Scientist: The target is a cupin type-2 domain-containing protein: MIKPLSPTDAAARLDELWSPRVLAEVDDAYVKVAKVQGTLAWHSHADEDELFYVLKGALRIELEDGVVELGEGQMCVVPKGVRHNPVAEQECHLLLIERKSTRHTGDEVTGLTRSIDEQRRPL

The starting design is an 80-residue minibinder: MTYQQEVILLINKAKSPEEKAALTQALADMDRAYFKMFKRVVAEGKAKGLSKAQVMARIDRERMKLGRRHKPRFKRIAGV

Modelled complex:
């Protein structure tokens, strides 16, 4: 049975920063939500594009050659291989779309790196 | 692991709403300082004709200095 989902409500319920959760699956991609503040790490995804959509707040994506600033309702896609560092000065809620093979911290492994099984747990 | 990452870990395991709020404010203050530094270092690098790699190395060094300056505060809040 197809049920409606609210990315806005799901993101608001998250209780950890930089700990994305899978909300839905479309073909070979996950649709995730995340609650973020501060910065996690400069990283890249060798084989996966990553879509960022701002549900609440603002996100600055630092690139090696510039900055992309996203406000509520704006999105961008960071292509595979591009090093980037997402930064939120205040609490920011994100919708993310990326291939199922993606590690959410990219090529950087930290104490905040979550397995896909952890990300798939119900909210 | 950066000092901002350390604060995020502390926020995620904070035991009380008061501790979480205080750590979140500390993180916000660190991030404000980081963005100010980032803009300054990028502008200085452009003016001096530095390569992208040289600018990034400077940003990394300055981020570590900034983290060390904020460390006593967030350690105190978390009781560590």
């Amino acid at each position: 049975m197809i049920k409606p989902l609210s990315p806005t409500d799901a993101a608001a319920r998250l209780d950890e920063l930089w700990s994305p959760r899978v909300l839905a699956e479309v073909d070979d991609a996950y649709v995730k939500v995340a609650k973020v503040q501060g910065t996690l790490a400069w990283h890249s995804h060798a084989d996966e594009d990553e879509l960022f959509y701002v549900l609440k707040g603002a996100l600055r994506i630092e690139l090696e050659d510039g900055v992309v600033e996203l406000g509520e309702g704006q999105m961008c896609v960071v292509p595979k291989g591009v090093r980037h560092n997402p930064v939120a000065e205040q609490e920011c809620h994100l919708l993310l779309i990326e291939r199922k093979s993606t590690r959410h911290t990219g090529d950087e492994v930290t104490g905040l790196t979550r397995s896909i099984d952890e990300q798939r747990r119900p909210l | 692991m950066t000092y901002q990452q350390e604060v995020i870990l502390l926020i995620n395991k904070a035991k009380s709403p008061e501790e979480k709020a205080a750590l979140t404010q500390a993180l916000a203050d660190m991030d404000r300082a980081y963005f100010k530094m980032f803009k300054r270092v990028v502008a200085e690098g452009k003016a001096k004709g530095l390569s992208k790699a040289q600018v990034m190395a400077r940003i990394d060094r300055e981020r570590m200095k900034l983290g060390r300056r904020h460390k006593p505060r967030f350690k105190r809040i978390a009781g560590v």

How does it sit on the target?

Colleague: It has three helices, but no reliable placement on the target. Every structure and binding outcome here is a computer prediction, not a measurement. Each variant mutates the best binder so far, the baseline, and is compared with it.

Scientist: A28I+F38E+K52I changes helices 2 and 3, where the old residues have no defined contacts. Is this variant a poorer binder than the baseline?

Colleague: No, it is predicted to be equivalent. I28 grazes target Q37 and I52 rests against target E64, while E38 lies near target E62. Repulsion between those like charges may offset any packing gain.

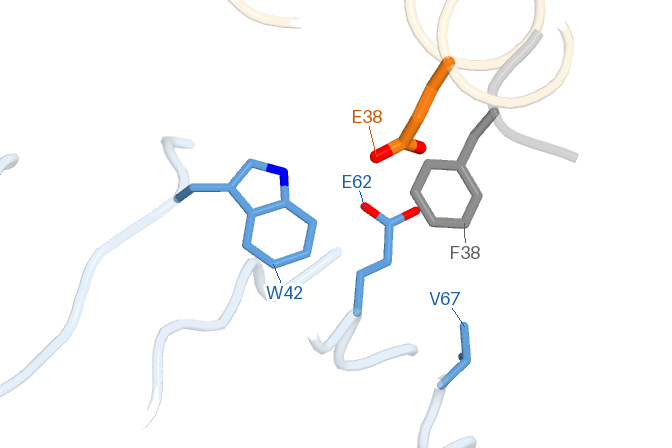
F38E is shown with the old side chain gray, the new one orange, and target W42, E62 and V67 blue. Dashes in these pictures mark polar contacts in a single prediction; the text goes by what most predictions agree on, which may be fewer bonds.

Scientist: Does T24N+L27H+F38M, all in helix 2, hold the target more tightly?

Colleague: Seemingly not; its predicted grip loosens. It has no dependable placement either, so contacts cannot explain why.

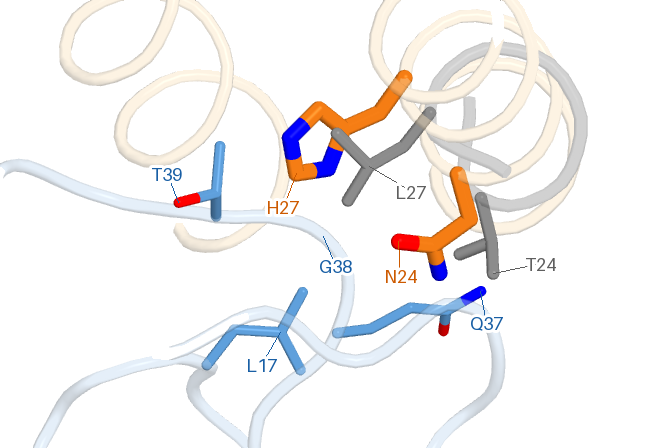
L27H and T24N are shown with target L17, Q37, G38 and T39.

Scientist: Does L27E+D31L+M56V, in helices 2 and 3, impair binding?

Colleague: No, predicted binding is unchanged. E27 brushes target Q37, G38 and T39, L31 meets target G38, and V56 lies against target W42 and E64. These contacts apparently bring no net benefit.

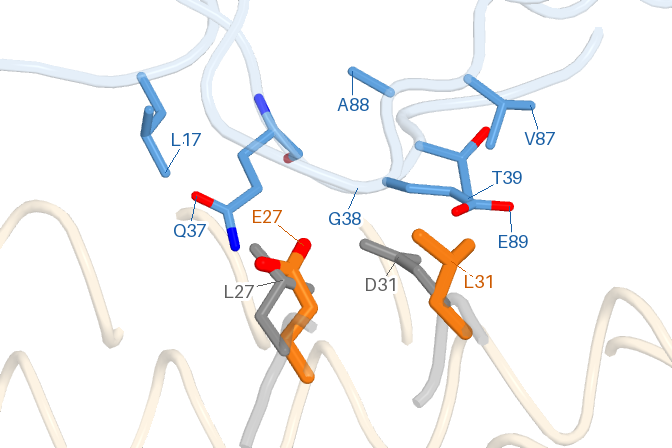
D31L and L27E appear with target Q37, G38, T39 and E89.

Scientist: If we swap in I8V+F35M+F38L, in helices 1 and 2, does the binder hold on any differently?

Colleague: Yes, it is predicted to lose hold. All three mutations trim hydrophobic side chains, but without a settled pose the cause is unclear.

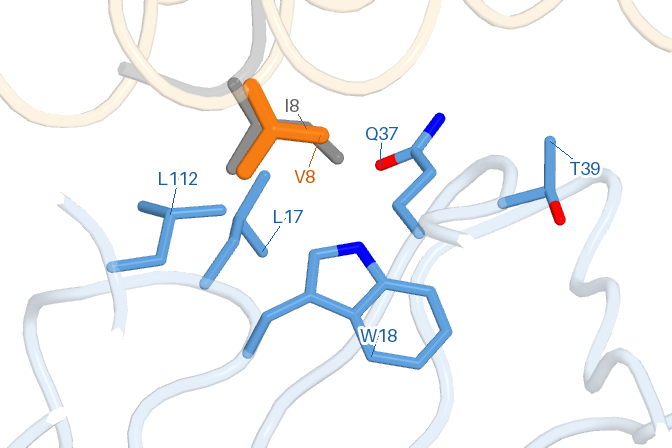
I8V is shown with target L17, W18 and L112.

Scientist: Is F35Y+F38Q+M56F, in helices 2 and 3, a poorer binder than the baseline?

Colleague: No, it is modelled as an equivalent one. Rearranging the aromatic side chains still leaves its position uncertain.

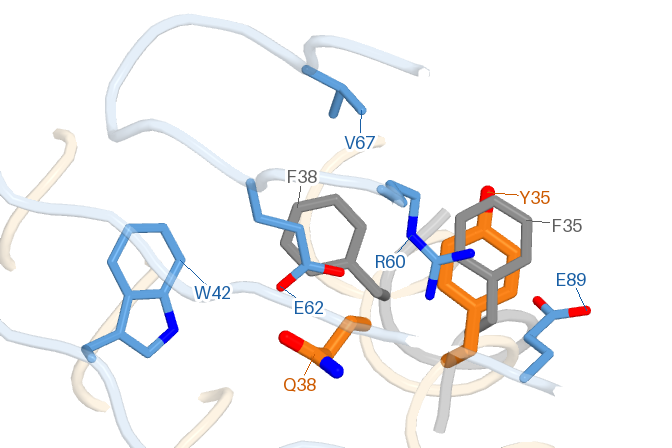
F38Q and F35Y appear with target W42, R60, E62 and E89.

Scientist: N12I+F38V+R63Y changes each helix. Does it hold on more tightly?

Colleague: Apparently not; its computed grip weakens, and no trustworthy pose emerges to suggest a reason.

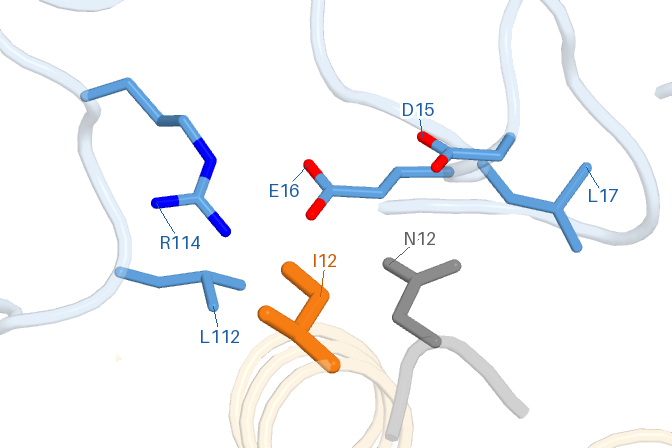
N12I is shown with target D15, E16 and L17.

Scientist: Does A28R+D31V+F38K, along helix 2, impair binding?

Colleague: No, it greatly improves predicted binding and becomes the baseline. The binder now has a defined pose. R28 lies against target E89 and Q90, forming a salt bridge with the former and a hydrogen bond with the latter. V31 also contacts target E89, and K38 forms a salt bridge with target E62. Adding positive charges and removing a negative one probably suits this acidic surface, though no single mutation can take the credit.

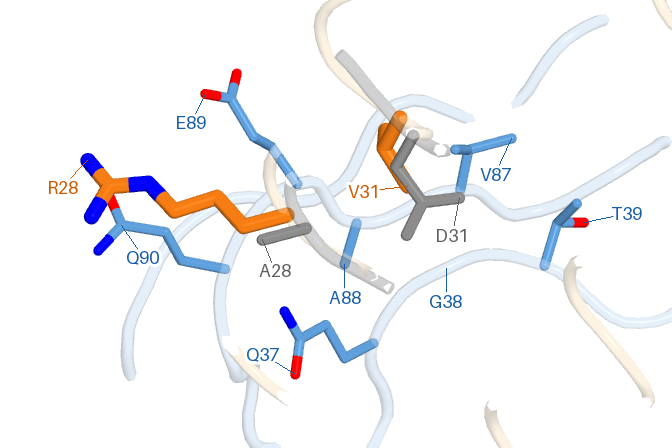
D31V and A28R appear with target V87, E89 and Q90.

Scientist: In this baseline, binder Q5 hydrogen-bonds to the backbone of target L40, N12 to that of target L17, and F35 rests on target R60, E62 and V87. Does Q5A+N12D+F35G change its hold?

Colleague: Yes, its predicted hold is far weaker, and the pose becomes uncertain. Alanine lacks glutamine's hydrogen-bonding amide, aspartate may repel nearby target E16, and glycine removes the ring and may destabilize the helix.

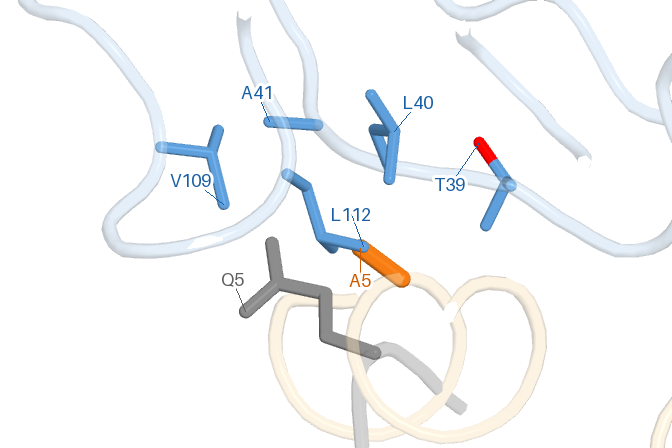
Q5A is overlaid on the baseline pose with target L40, V109 and L112.

Scientist: Binder T24 makes a backbone hydrogen bond to target Q37, while T2, in the opening loop, and P72, in helix 3, lack steady partners. Is T2S+T24R+P72R a poorer binder?

Colleague: Yes, it is predicted to be poorer. R24 keeps that bond and adds another to target Q37, a salt bridge with target E91 and packing against target L17. However, binder Q4 and Q5 lose their hydrogen bonds to the target backbone at T39 and L40, which may outweigh the gains.

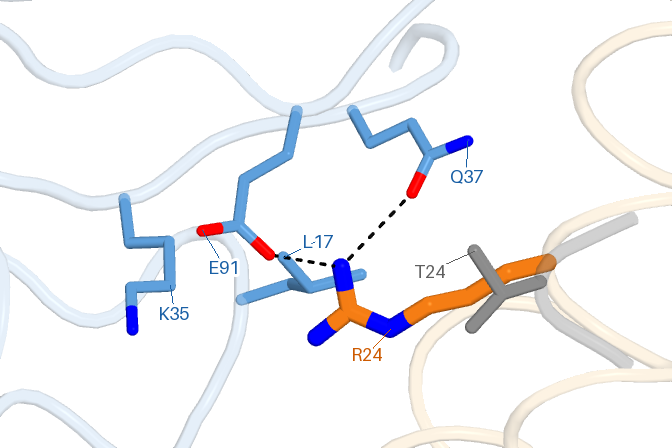
T24R is shown with target L17, Q37 and E91.

Scientist: Binder N12 contacts target E16 and L17, L27 contacts target Q37 and G38, and R28 pairs with target E89. Does N12R+L27V+R28D hold on more tightly?

Colleague: Seemingly not; its modelled grip loosens sharply, with no clear placement. D28 would put a negative charge beside target E89, a plausible cause, though either other mutation could contribute.

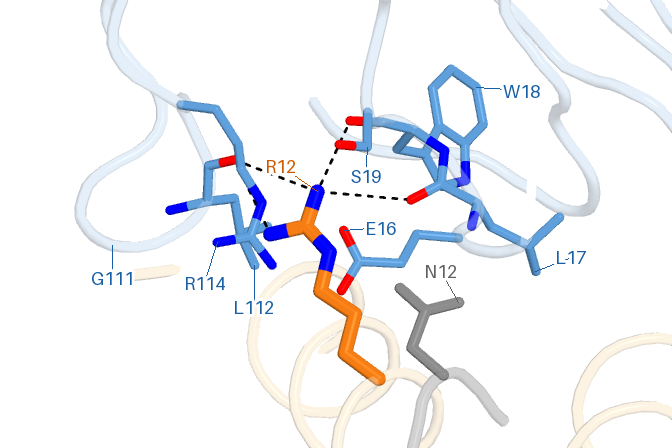
N12R appears with target E16, L17 and W18.

Scientist: Binder I8 nestles against target L17, W18 and L112, L9 against target G111 and L112, and L27 against target Q37 and G38. Does I8A+L9V+L27Y impair binding?

Colleague: Yes, predicted binding is severely impaired, and the pose is unresolved. The shorter side chains probably leave that hydrophobic patch poorly covered, while tyrosine may crowd the target loop at G38.

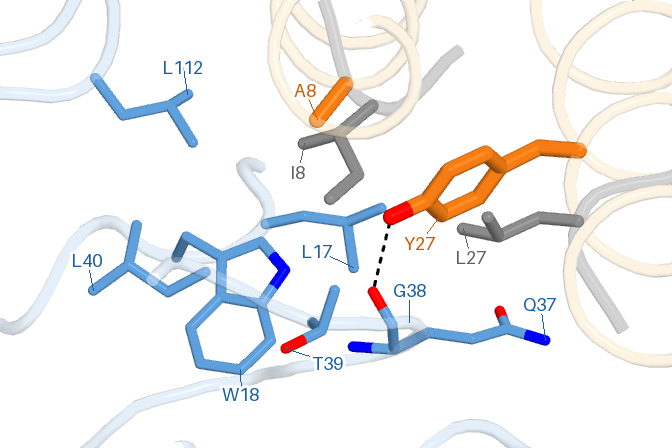
L27Y and I8A are shown with target L17, W18, Q37, G38 and L112.

Scientist: L27A+R28A+F35R replaces side chains facing target Q37, E89 and R60, respectively. Does the binder hold on any differently?

Colleague: Yes, it is expected to hold far less well. A27 only skims target Q37, and A28 touches target E89 without a salt bridge. R35 meets the similarly charged target R60, and binder Q4 loses its hydrogen bond. Lost polar contacts and repulsion likely act together.

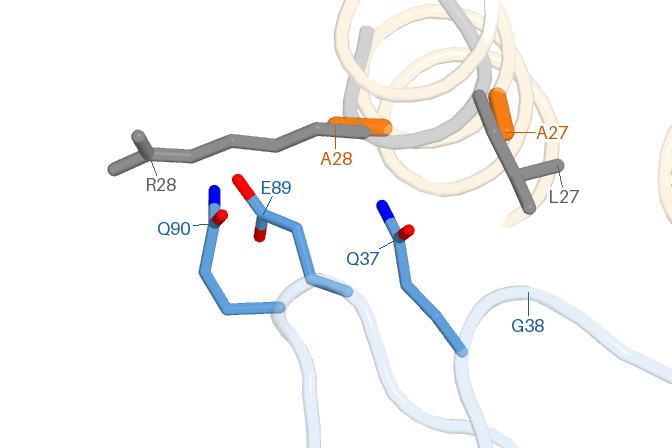
R28A and L27A appear with target Q37, G38, E89 and Q90.

Scientist: Binder Q4 bonds to the backbone of target T39, F35 covers target R60, E62 and V87, and K52 grazes target E64 and D65. Is Q4T+F35N+K52A a poorer binder?

Colleague: Yes, a poorer one by prediction. T4 touches target T39 without the hydrogen bond, N35 scarcely reaches the target, and A52 has no stable partner. Binder T24 also loses its bond to target Q37. The shorter side chains may lack the necessary reach.

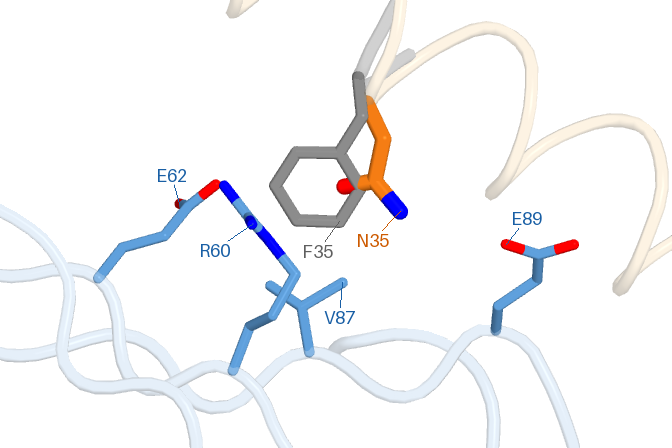
F35N is shown with target R60, E62, V87 and E89.

Scientist: Binder R32 forms a salt bridge with target E89, N12 sits by target E16 and L17, and F35 lies on the target's strands. Does N12E+R32K+F35W grip more tightly?

Colleague: Apparently not; its predicted grip is much looser, with no reliable pose. E12 may repel target E16, and although lysine keeps the charge and tryptophan the aromatic character, their shapes may fit less well.

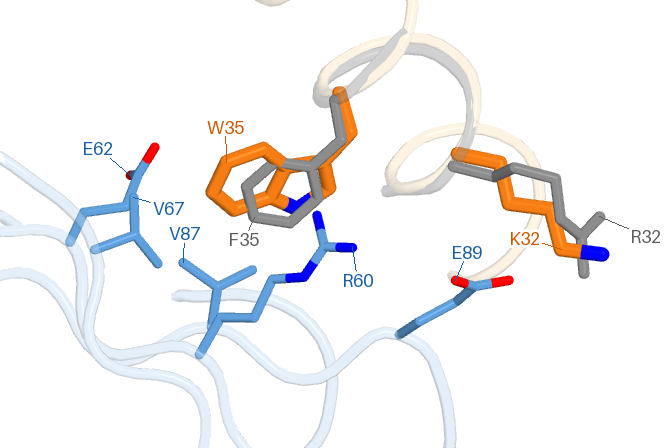
F35W and R32K are overlaid on the baseline pose with target R60, E62, V87 and E89.

Scientist: Binder T2 has no steady partner, Q5 contacts target L40, V109 and L112, and F35 contacts target R60, E62 and V87. Does T2Y+Q5S+F35W impair binding?

Colleague: Yes, computed binding is greatly impaired. Y2 stays unengaged, and W35 retains the old ring's partners while adding target V67. But S5 hardly reaches target L40 and L112, the binder shifts, and R28 loses its salt bridge. Either the missing glutamine or the larger ring could cause that shift.

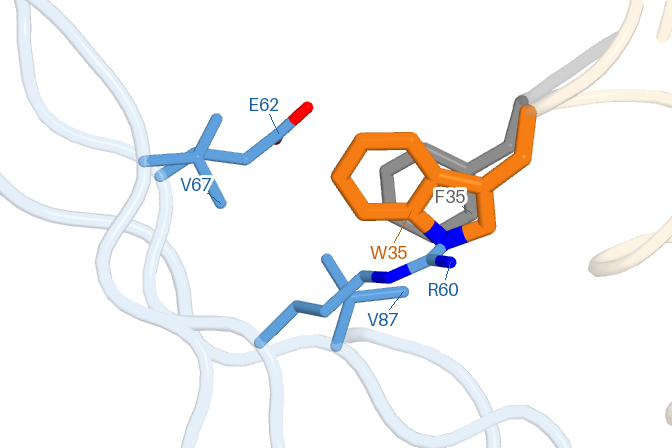
F35W appears with target R60, E62, V67 and V87.

Scientist: Binder Q4 bonds to target T39, I11 leans on target L17, and L27 on target Q37 and G38. With Q4M+I11E+L27E, does the hold change?

Colleague: Yes, it is predicted to weaken greatly, leaving no definite placement. Methionine cannot replace glutamine's hydrogen bond, and the glutamates put charge at hydrophobic contacts, where burying it is probably costly.

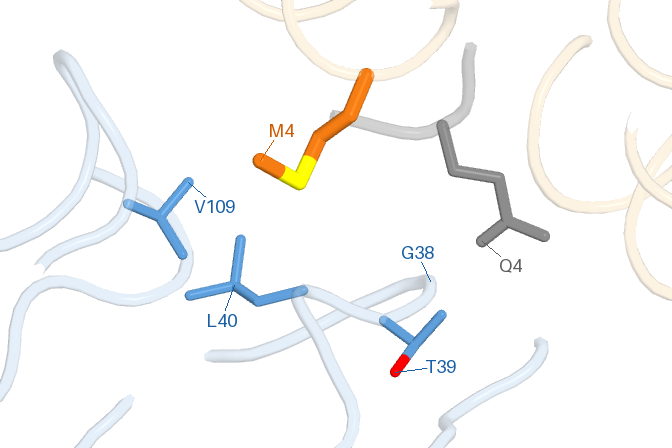
Q4M is overlaid on the baseline pose with target G38, T39 and L40.

Scientist: Binder Q5 bonds to target L40, while R28 and R32 both pair with target E89. Is Q5Y+R28K+R32E a poorer binder than the baseline?

Colleague: Yes, it is modelled as poorer. Y5 keeps the bond to the target backbone but loses contact with target V109 and L112. K28 touches target E89 and Q90 without a salt bridge, and E32 brings a like charge beside that glutamate. Lost charge pairing is a likely contributor.

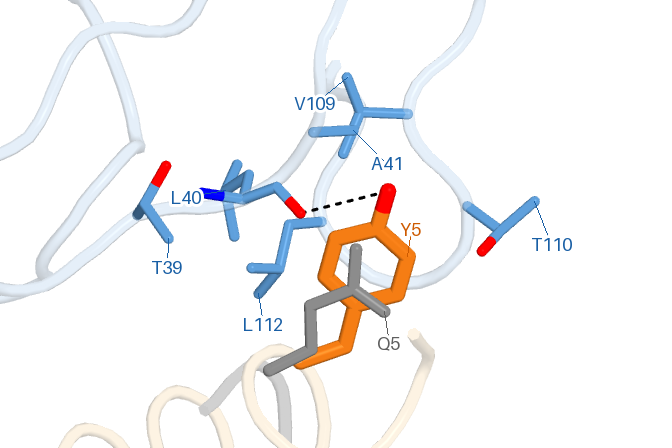
Q5Y is shown with target L40, V109 and L112.

Scientist: I8V+L27I+R32E alters residues touching the target's W18 patch, G38 loop and E89, respectively. Does it hold on more tightly?

Colleague: Seemingly not; its predicted grip loosens drastically, and its position becomes uncertain. R32E again may repel target E89. The larger loss hints that side-chain shape at binder positions 8 and 27 matters too, though neither is isolated.

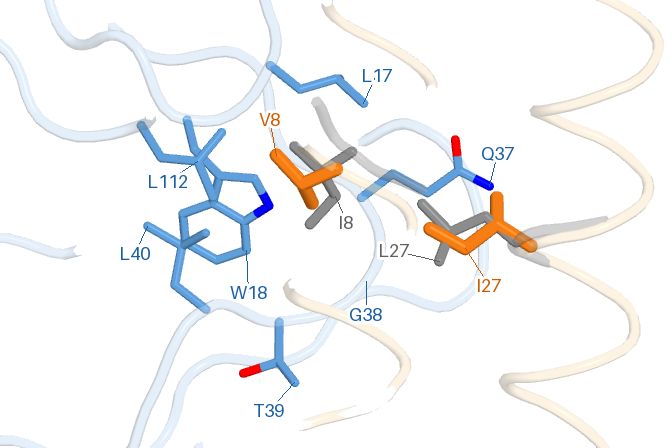
I8V and L27I are overlaid on the baseline pose with target L17, W18, Q37 and G38.

Scientist: Binder M1, in the opening loop, brushes target T110, while A53 and R63 in helix 3 have no lasting target contact. Does M1R+A53K+R63Q impair binding?

Colleague: No, it improves predicted binding and becomes the baseline. R1 still only brushes target T110, and K53 and Q63 remain unengaged. Binder K38 now packs against target E62 as well as pairing with it, but the mutated residues' own contacts do not explain the gain.

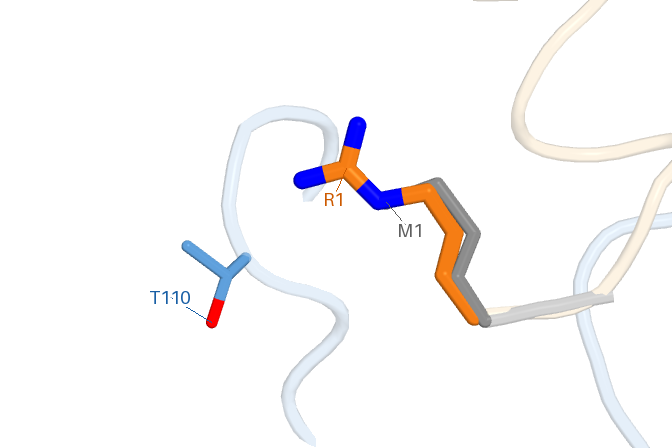
M1R is shown with target T110.

Scientist: Which design is best overall?

Colleague: The one carrying A28R+D31V+F38K and M1R+A53K+R63Q. It has a confidently modelled interface and is predicted to bind far better than the start: RTYQQEVILLINKAKSPEEKAALTQALRDMVRAYFKMKKRVVAEGKAKGLSKKQVMARIDREQMKLGRRHKPRFKRIAGV

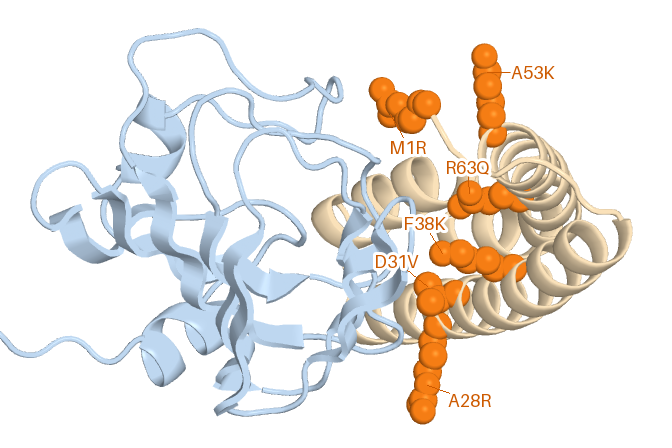
The final complex shows the target in pale blue and the binder in pale orange, with side chains changed from the start as orange spheres.

Scientist: So what does this target want from a binder?

Colleague: The predictions favor an interface carried mainly by helices 1 and 2, although individual roles are inferred from grouped mutations. On helix 1, they favor amides at Q4, Q5 and N12 to hydrogen-bond with the target backbone at T39, L40 and L17. Between them, hydrophobic I8, L9 and I11 cover the patch around target L17, W18 and L112.

On helix 2, they favor positive side chains facing the target's glutamates: R28 and R32 at target E89, with uncharged V31 alongside, and K38 at target E62, which binder Y34 also hydrogen-bonds. T24 and L27 hold the target loop around Q37, and the ring of F35 fits against target R60 and V87. From helix 3, M56 rests on target W42.

The predictions argue against acidic residues near target E16 or E89, positive charge facing target R60, shrinking or charging the hydrophobic contacts, and gaining new contacts at the expense of hydrogen bonds to the target backbone.